# Refining a minibinder against a bacterial pyridoxamine 5'-phosphate oxidase domain protein

The target is a bacterial pyridoxamine 5'-phosphate oxidase N-terminal domain-containing protein, possibly just one domain of it. The binding site spans helices, loops and a few strand residues, mixing aromatic and aliphatic side chains with lysines.

Target sequence: MDKEIQNKTSRLINETRVMTLAVSDKDIPWSSPVYFVFNDNGFYFFSNENSRHIQYAKDQKNISASIFQDADRMDEIFGFQMSGKLEKVSKKTRYLVIVKKYVAKFNFLEKIFGPQIVKNKRFFLEKFKSQLYCFHPDKIFLSDNSKATGKRSQINLNNIT

The binder has 63 residues and three helices.

Starting sequence: MNVDEIELLAAIIDFGRLGGAKNPAEFRQFIMDAVDKLASGEKTPDQVLDDFFEYLEEEARRQ

Computed backbone of the complex, before any changes:
């Protein structure tokens, strides 16, 4: 019952890589996929400060997000629809925990760069300017089509590490 | 240089995400070690940046 849902949601969080953010500039909507790690009720991702989803989110009180597993059968659809707030992470200790989780969850690409694109320290820091953000859900609705009801239920992730 | 820790780690992560590292598993280990040394205070962000550039030089030499 609660344990089964808790196990399925934990697997979803651990096994999916992409969360889609939905943001807007007034009445102009935008959606953007981000690669996330979960920690303590937060969905963390790296983005450039100048990306549209960050720029649009700056002035919004609330944004929305979704996470769904890839399924080719309708009865296997399982995922989250969420509303919440976006935070830029500035606390050093939290940042280090998230970096460890991120490199454990995601494989880096094998070498793609040609000749030395990293010329010196100043150039390196100017070129690679991602920052860490956290989506904090206020409401989470679970979609689970394996149930006969077809009804979404509001859940929390307090017990997910 | 007086590098900010968060700025440094974000840049190193970005480098890995974009396909900068020749050996992804080895680079992951570099990052894990760097995080531990920053957390304990054994190294400053400037020292980790120095280590990163030395790592890249050694990686290039193994060609």
């Amino acid at each position: 019952m609660d344990k089964e849902i808790q196990n399925k949601t934990s697997r979803l969080i651990n096994e999916t890589r992409v969360m889609t953010l939905a943001v807007s500039d007034k009445d102009i909507p935008w959606s953007s996929p981000v690669y996330f790690v979960f920690n303590d009720n937060g969905f963390y991702f790296f983005s450039n400060e100048n990306s549209r989803h960050i720029q649009y989110a700056k002035d919004q009180k609330n944004i929305s997000a979704s996470i769904f597993q890839d399924a080719d059968r309708m009865d296997e659809i399982f995922g989250f629809q969420m509303s919440g707030k976006l935070e830029k992470v500035s606390k050093k200790t939290r940042y280090l925990v998230i970096v460890k989780k991120y490199v454990a969850k995601f494989n880096f690409l094998e070498k793609i760069f040609g000749p030395q694109i990293v010329k010196n320290k100043r150039f390196f820091l100017e070129k690679f300017k991602s920052q860490l953000y956290c989506f904090h859900p206020d409401k989470i609705f679970l979609s689970d089509n394996s149930k006969a009801t077809g009804k979404r239920s509001q859940i929390n992730l307090n017990n997910i590490t | 240089m007086n590098v900010d820790e968060i700025e440094l780690l974000a840049a190193i992560i970005d480098f890995g995400r974009l396909g900068g590292a020749k050996n992804p598993a080895e680079f992951r280990q570099f990052i894990m070690d760097a995080v531990d040394k920053l957390a304990s205070g054994e190294k400053t962000p400037d020292q980790v940046l120095d280590d990163f550039f030395e790592y890249l030089e050694e990686e290039a030499r193994r060609q």

Each step makes one or two replacements in the template, the best design so far. All structures and outcomes here are computed predictions, not laboratory measurements.

## Step 1: V35L and D50E

With V35L and D50E, predicted affinity declines from the template. In the binder's second helix, Val35 rests against target Leu96, Val99 and Lys100, and the longer leucine loses Leu96. In the third helix, Glu50 preserves the salt bridge to target Lys121. That makes V35L the likelier cause, though neither replacement is tested alone.

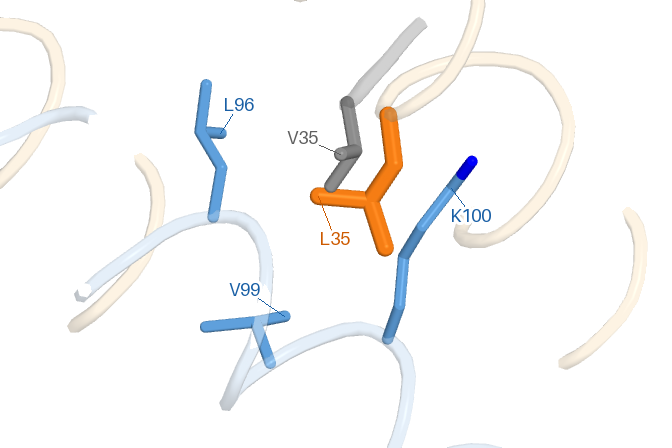
V35L beside target Leu96, Val99 and Lys100, with the old side chain gray, the new one orange and target residues blue. Dashes in these pictures mark polar contacts in a single prediction; the discussion ignores those that don't recur across predictions.

## Step 2: I6P

With I6P built in, the target should find the binder a tighter partner. Ile6, early in the binder's first helix, touches target Ser90 and Tyr95. Proline leaves Ser90 but stays against Tyr95 and adds a backbone hydrogen bond to it, while binder Ala10 gains target Phe46 and Ser130. Proline is often tolerated near a helix's start and may seat this one better. I6P joins the template.

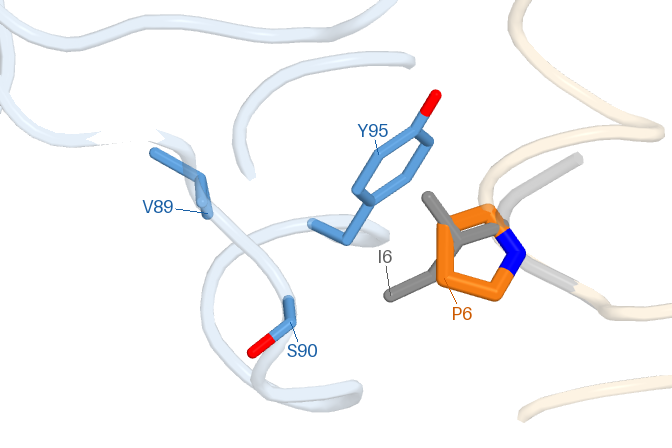
I6P with target Val89, Ser90 and Tyr95.

## Step 3: V35I

For V35I, modelled binding deteriorates relative to the template. Isoleucine keeps valine's target partners, but binder Ile31 loses target Val103 and binder Ala10 loses target Ser130. Both larger residues tried here accompany a decline, suggesting a space sized for valine.

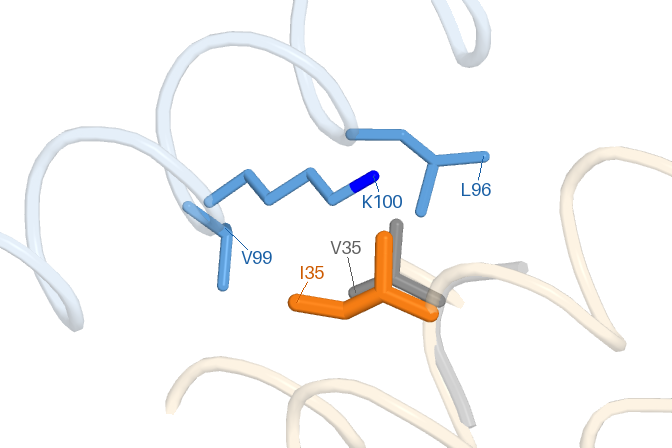
V35I with target Leu96, Val99 and Lys100.

## Step 4: A11M

If tested, A11M is expected to come out behind the template. Ala11 in the binder's first helix meets target Phe124 and Phe128, and methionine also reaches Leu125. The added contact doesn't explain the decline, though a long side chain may crowd this spot.

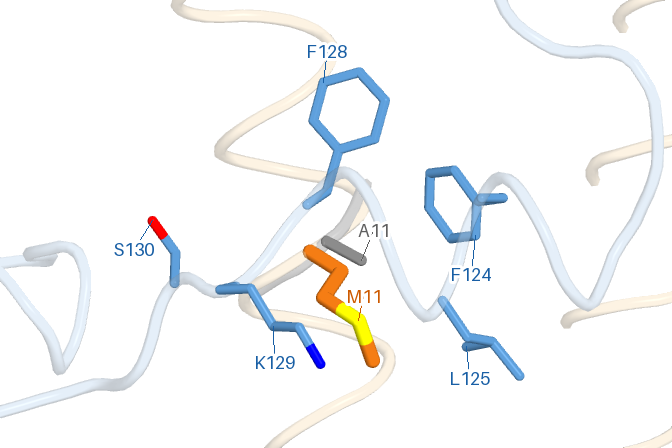
A11M with target Phe124, Leu125 and Phe128.

## Step 5: F53A

F53A hurts computed binding badly. Phe53, in the binder's third helix, lies across target Val118, Asn120, Lys121 and Phe124. With alanine, the binder cannot be placed reliably, plausibly because a methyl group covers so little of that surface.

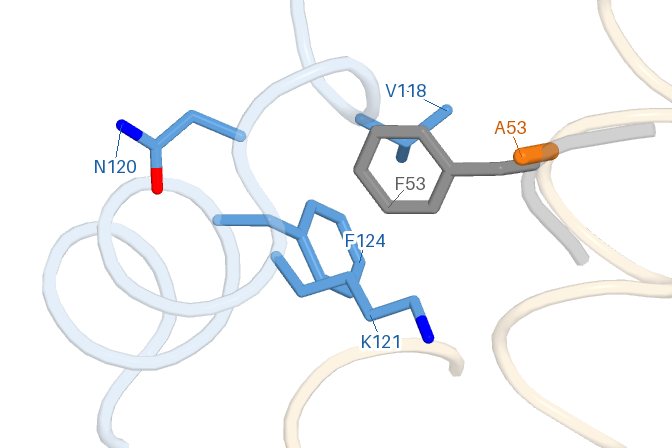
F53A with target Val118, Asn120, Lys121 and Phe124.

## Step 6: F27Y and I31Q

The variant with F27Y and I31Q is dropped, as it is predicted to bind far worse. Phe27 and Ile31, in the binder's second helix, both touch target Phe108. Tyr27 finds no lasting partner, and Gln31 retains only target Val103. Added polarity probably suits this greasy patch poorly, but the two effects can't be separated.

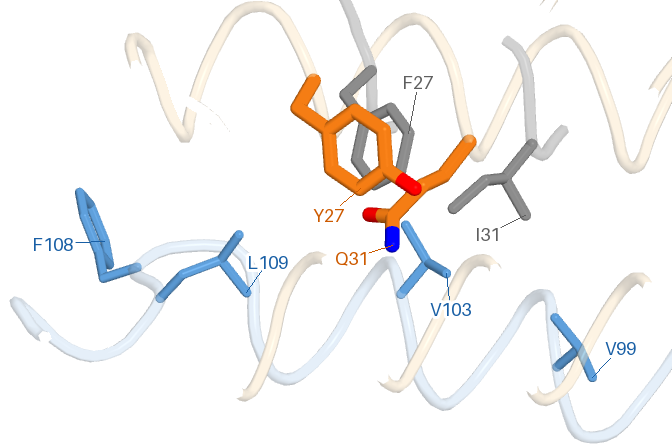
F27Y and I31Q with target Val103 and Phe108.

## Step 7: M1I

With M1I, predicted affinity shows no real departure from the template. The binder's terminal Met1 touches target Lys121, Arg122 and Leu125, while isoleucine reaches only Lys121. The lost contacts seem to matter little, and Met1 stays.

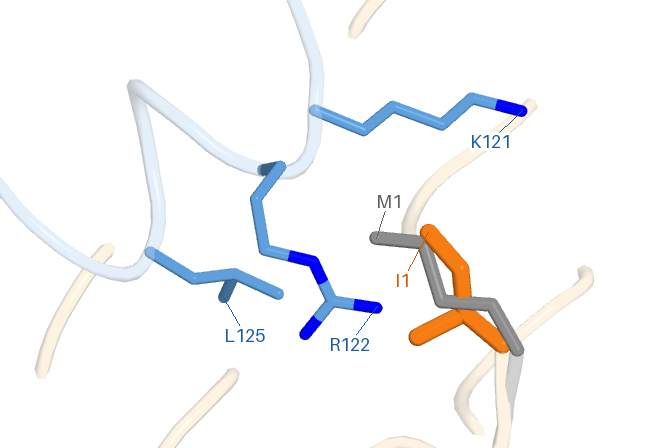
M1I with target Lys121, Arg122 and Leu125.

## Step 8: L18R and Y55F

Together, L18R and Y55F are predicted to give the target a tighter partner. Late in the binder's first helix, Arg18 keeps leucine's contact with target Phe128, and adds packing and a backbone hydrogen bond with target Gln116. Arginine's long stem can plausibly stand in for leucine. Binder position 55, in the third helix, has no consistent target contact before or after, but could contribute indirectly. Both replacements join the template.

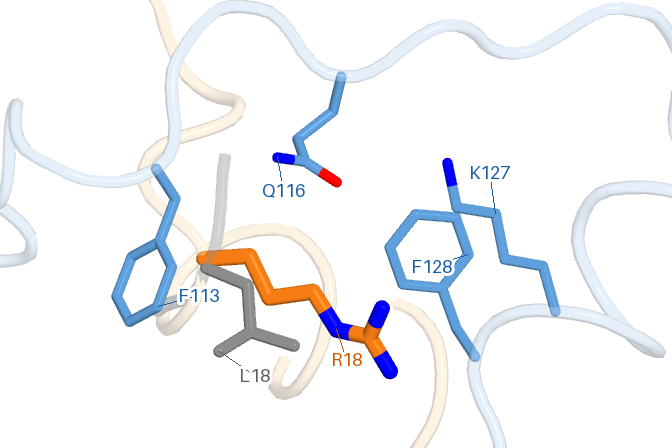
L18R with target Gln116 and Phe128.

## Step 9: F52P

For F52P, modelled binding deteriorates sharply. Binder Phe52 leans on target Phe124, and with proline no dependable binding arrangement emerges. Proline removes the aromatic ring and probably disrupts the third helix too.

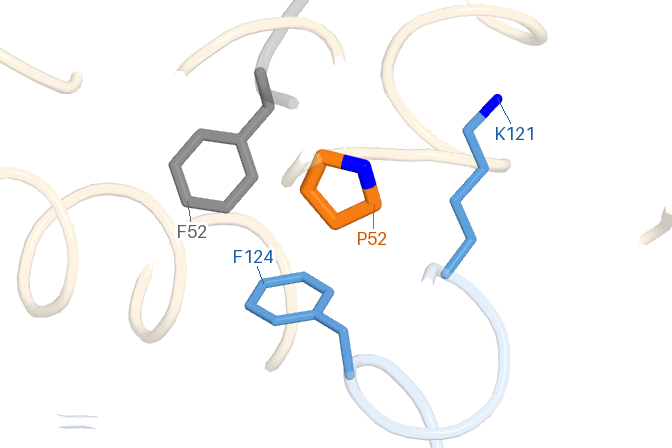
F52P laid onto the earlier design's pose, with target Lys121 and Phe124.

## Step 10: R18P

R18P is expected to finish far behind the template. Binder Arg18 engages target Gln116 and Phe128, whereas proline only grazes Leu109 and Ile112. Lacking a backbone amide hydrogen, proline may also distort this late turn of the helix.

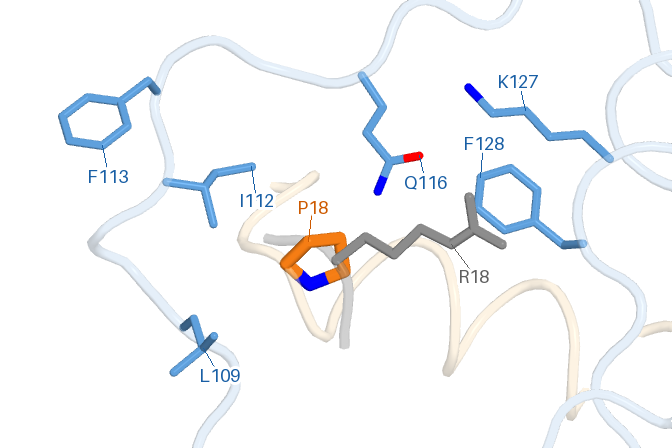
R18P with target Leu109, Ile112, Gln116 and Phe128.

## Step 11: F52Y

F52Y does severe harm to computed binding. Tyrosine adds just a hydroxyl to the binder ring that meets target Phe124, yet the binder's placement becomes uncertain. Burying that polar group may be costly, though there are no reliable contacts to confirm it.

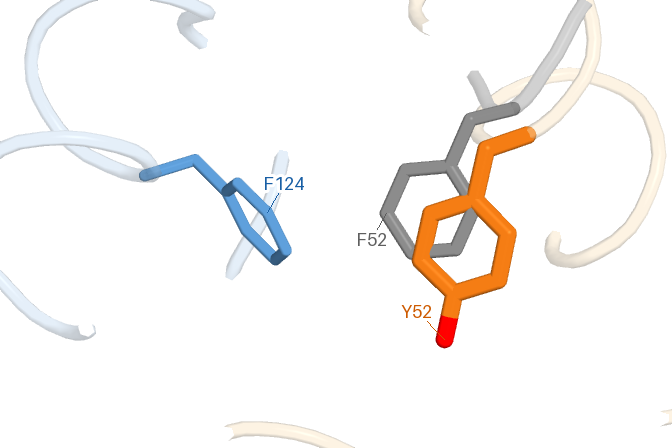
F52Y with target Phe124.

## Step 12: P6Q

The P6Q variant is set aside, with weaker predicted binding. Binder Gln6 keeps proline's packing and backbone hydrogen bond with target Tyr95, and also bonds to the backbone of target Ser90. Farther along, binder Asp14 loses its hydrogen bond to target Lys129. Proline's compact rigidity may be worth more than the new bond.

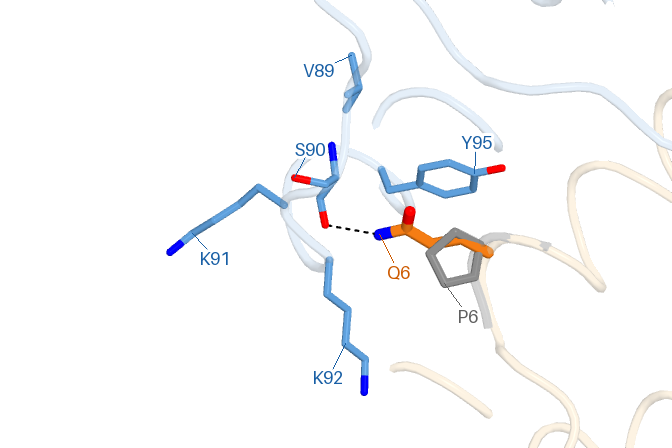
P6Q with target Ser90 and Tyr95.

## Step 13: R28W

With R28W, predicted affinity declines steeply. Arg28, in the binder's second helix, lies against target Phe108. Tryptophan instead touches target Val103 and Asn107, bonding to the latter's backbone, while binder Pro24 loses target Phe108 and Leu109. The bulky ring may push the helix's start away from this loop.

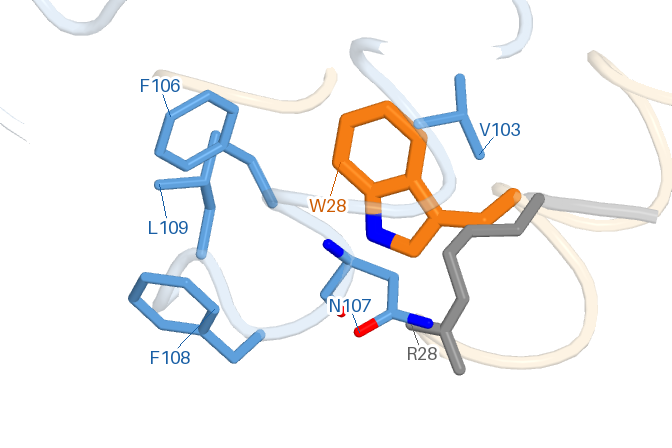
R28W with target Val103, Asn107 and Phe108.

## Step 14: L49V

With L49V built in, the target is expected to find a much looser partner. Leu49, in the binder's third helix, touches target Lys121 and Phe124. Valine reaches only Lys121 and is also a poorer helix former, either of which could contribute.

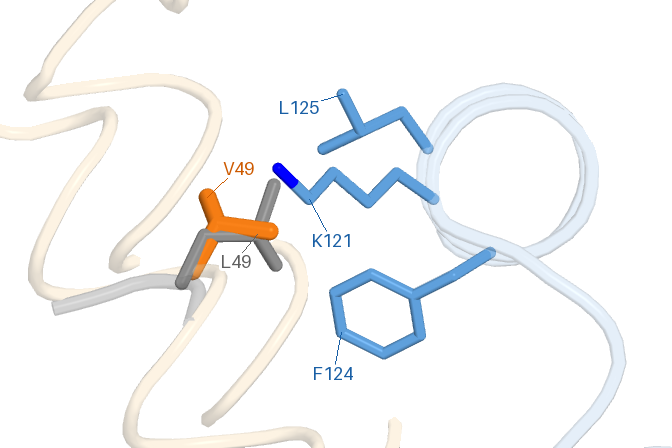
L49V with target Lys121, Phe124 and Leu125.

## Step 15: D14M

For D14M, modelled binding improves on the template. Asp14, in the binder's first helix, touches target Phe128 and Ser130 and hydrogen-bonds to the Lys129 backbone. Methionine instead contacts target Phe46 and Phe128, and binder Glu5 gains a hydrogen bond to target Tyr95. A flexible nonpolar chain probably suits the phenylalanines better than a charge does, even though binder Pro6 and Arg18 lose their backbone bonds to the target. D14M joins the template.

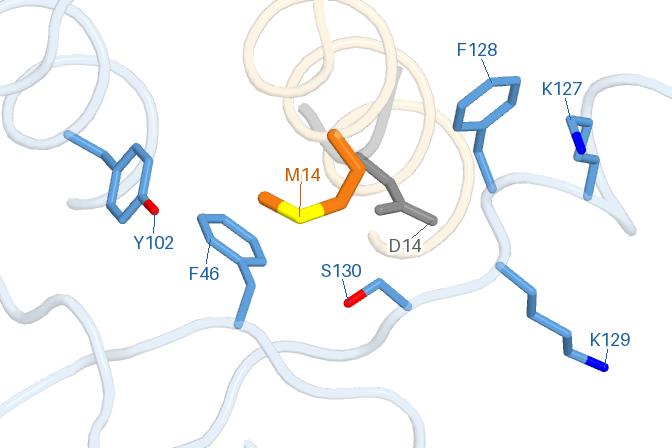
D14M with target Phe46, Phe128, Lys129 and Ser130.

## Step 16: P6F

P6F is predicted to come out behind the template. Binder Pro6 now touches only target Tyr95. Phenylalanine adds target Ser90, Lys92 and a backbone bond to Tyr95, but binder Glu5 loses its hold on that tyrosine. Isoleucine, glutamine and phenylalanine all reach Ser90 and all trail proline, so helix geometry may matter more here than reach.

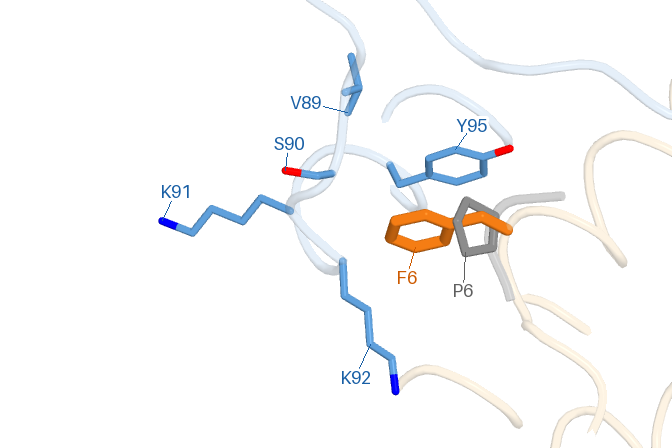
P6F with target Ser90, Lys92 and Tyr95.

## Step 17: I13F and A39Y

Evaluated together, I13F and A39Y greatly hurt computed binding. Ile13, in the binder's first helix, nestles among target Phe46, Val99, Tyr102 and Val103, and phenylalanine trades Val99 for Phe108. In the second helix, Tyr39 settles on target Leu96, which alanine only brushes. Binder Met14, Gly16 and Arg17 each lose a contact, hinting that added bulk shifts the first helix, though either replacement could be responsible.

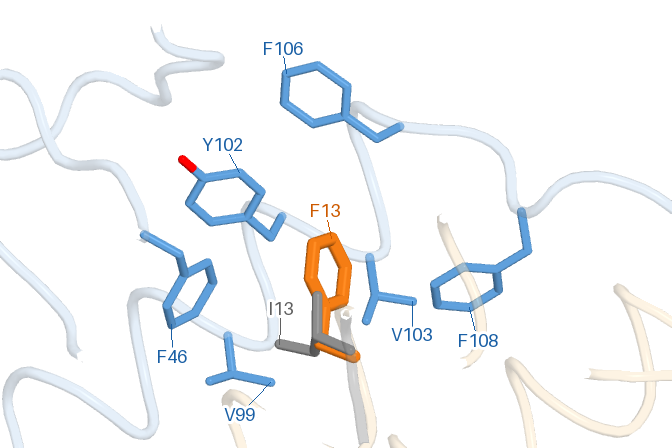
I13F with target Phe46, Val99, Tyr102, Val103 and Phe108.

## The final design

The best design carries I6P, D14M, L18R and Y55F. It is predicted to bind far better than the starting design, with a confidently modelled interface.

Final sequence: MNVDEPELLAAIIMFGRRGGAKNPAEFRQFIMDAVDKLASGEKTPDQVLDDFFEFLEEEARRQ

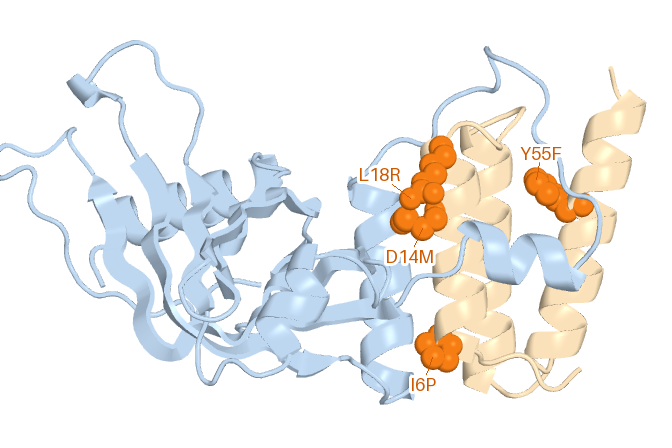
The final complex, with the target pale blue, the binder pale orange and side chains that differ from the start as orange spheres.

## What this target wants

The predictions favor closely fitted nonpolar side chains. Around target Phe124, that means binder Leu49, Phe52 and Phe53, with a small Ala11. Near target Phe46, they favor binder Met14 over aspartate, and probably Ile13. Binder Val35 suits target Leu96, Val99 and Lys100, while the patch around target Phe108 prefers binder Arg28 and, judged as a pair, Phe27 and Ile31.

In the binder's first helix, they favor proline at position 6 and arginine at 18, although arginine's gain over leucine is seen only alongside Y55F.

They disfavor proline at binder positions 18 and 52, smaller residues at 49 and 53, a hydroxyl at 52, added polarity at 27 and 31 together, and extra bulk at 11, 28 and 35. On this surface, touching more of the target does not by itself improve predicted binding.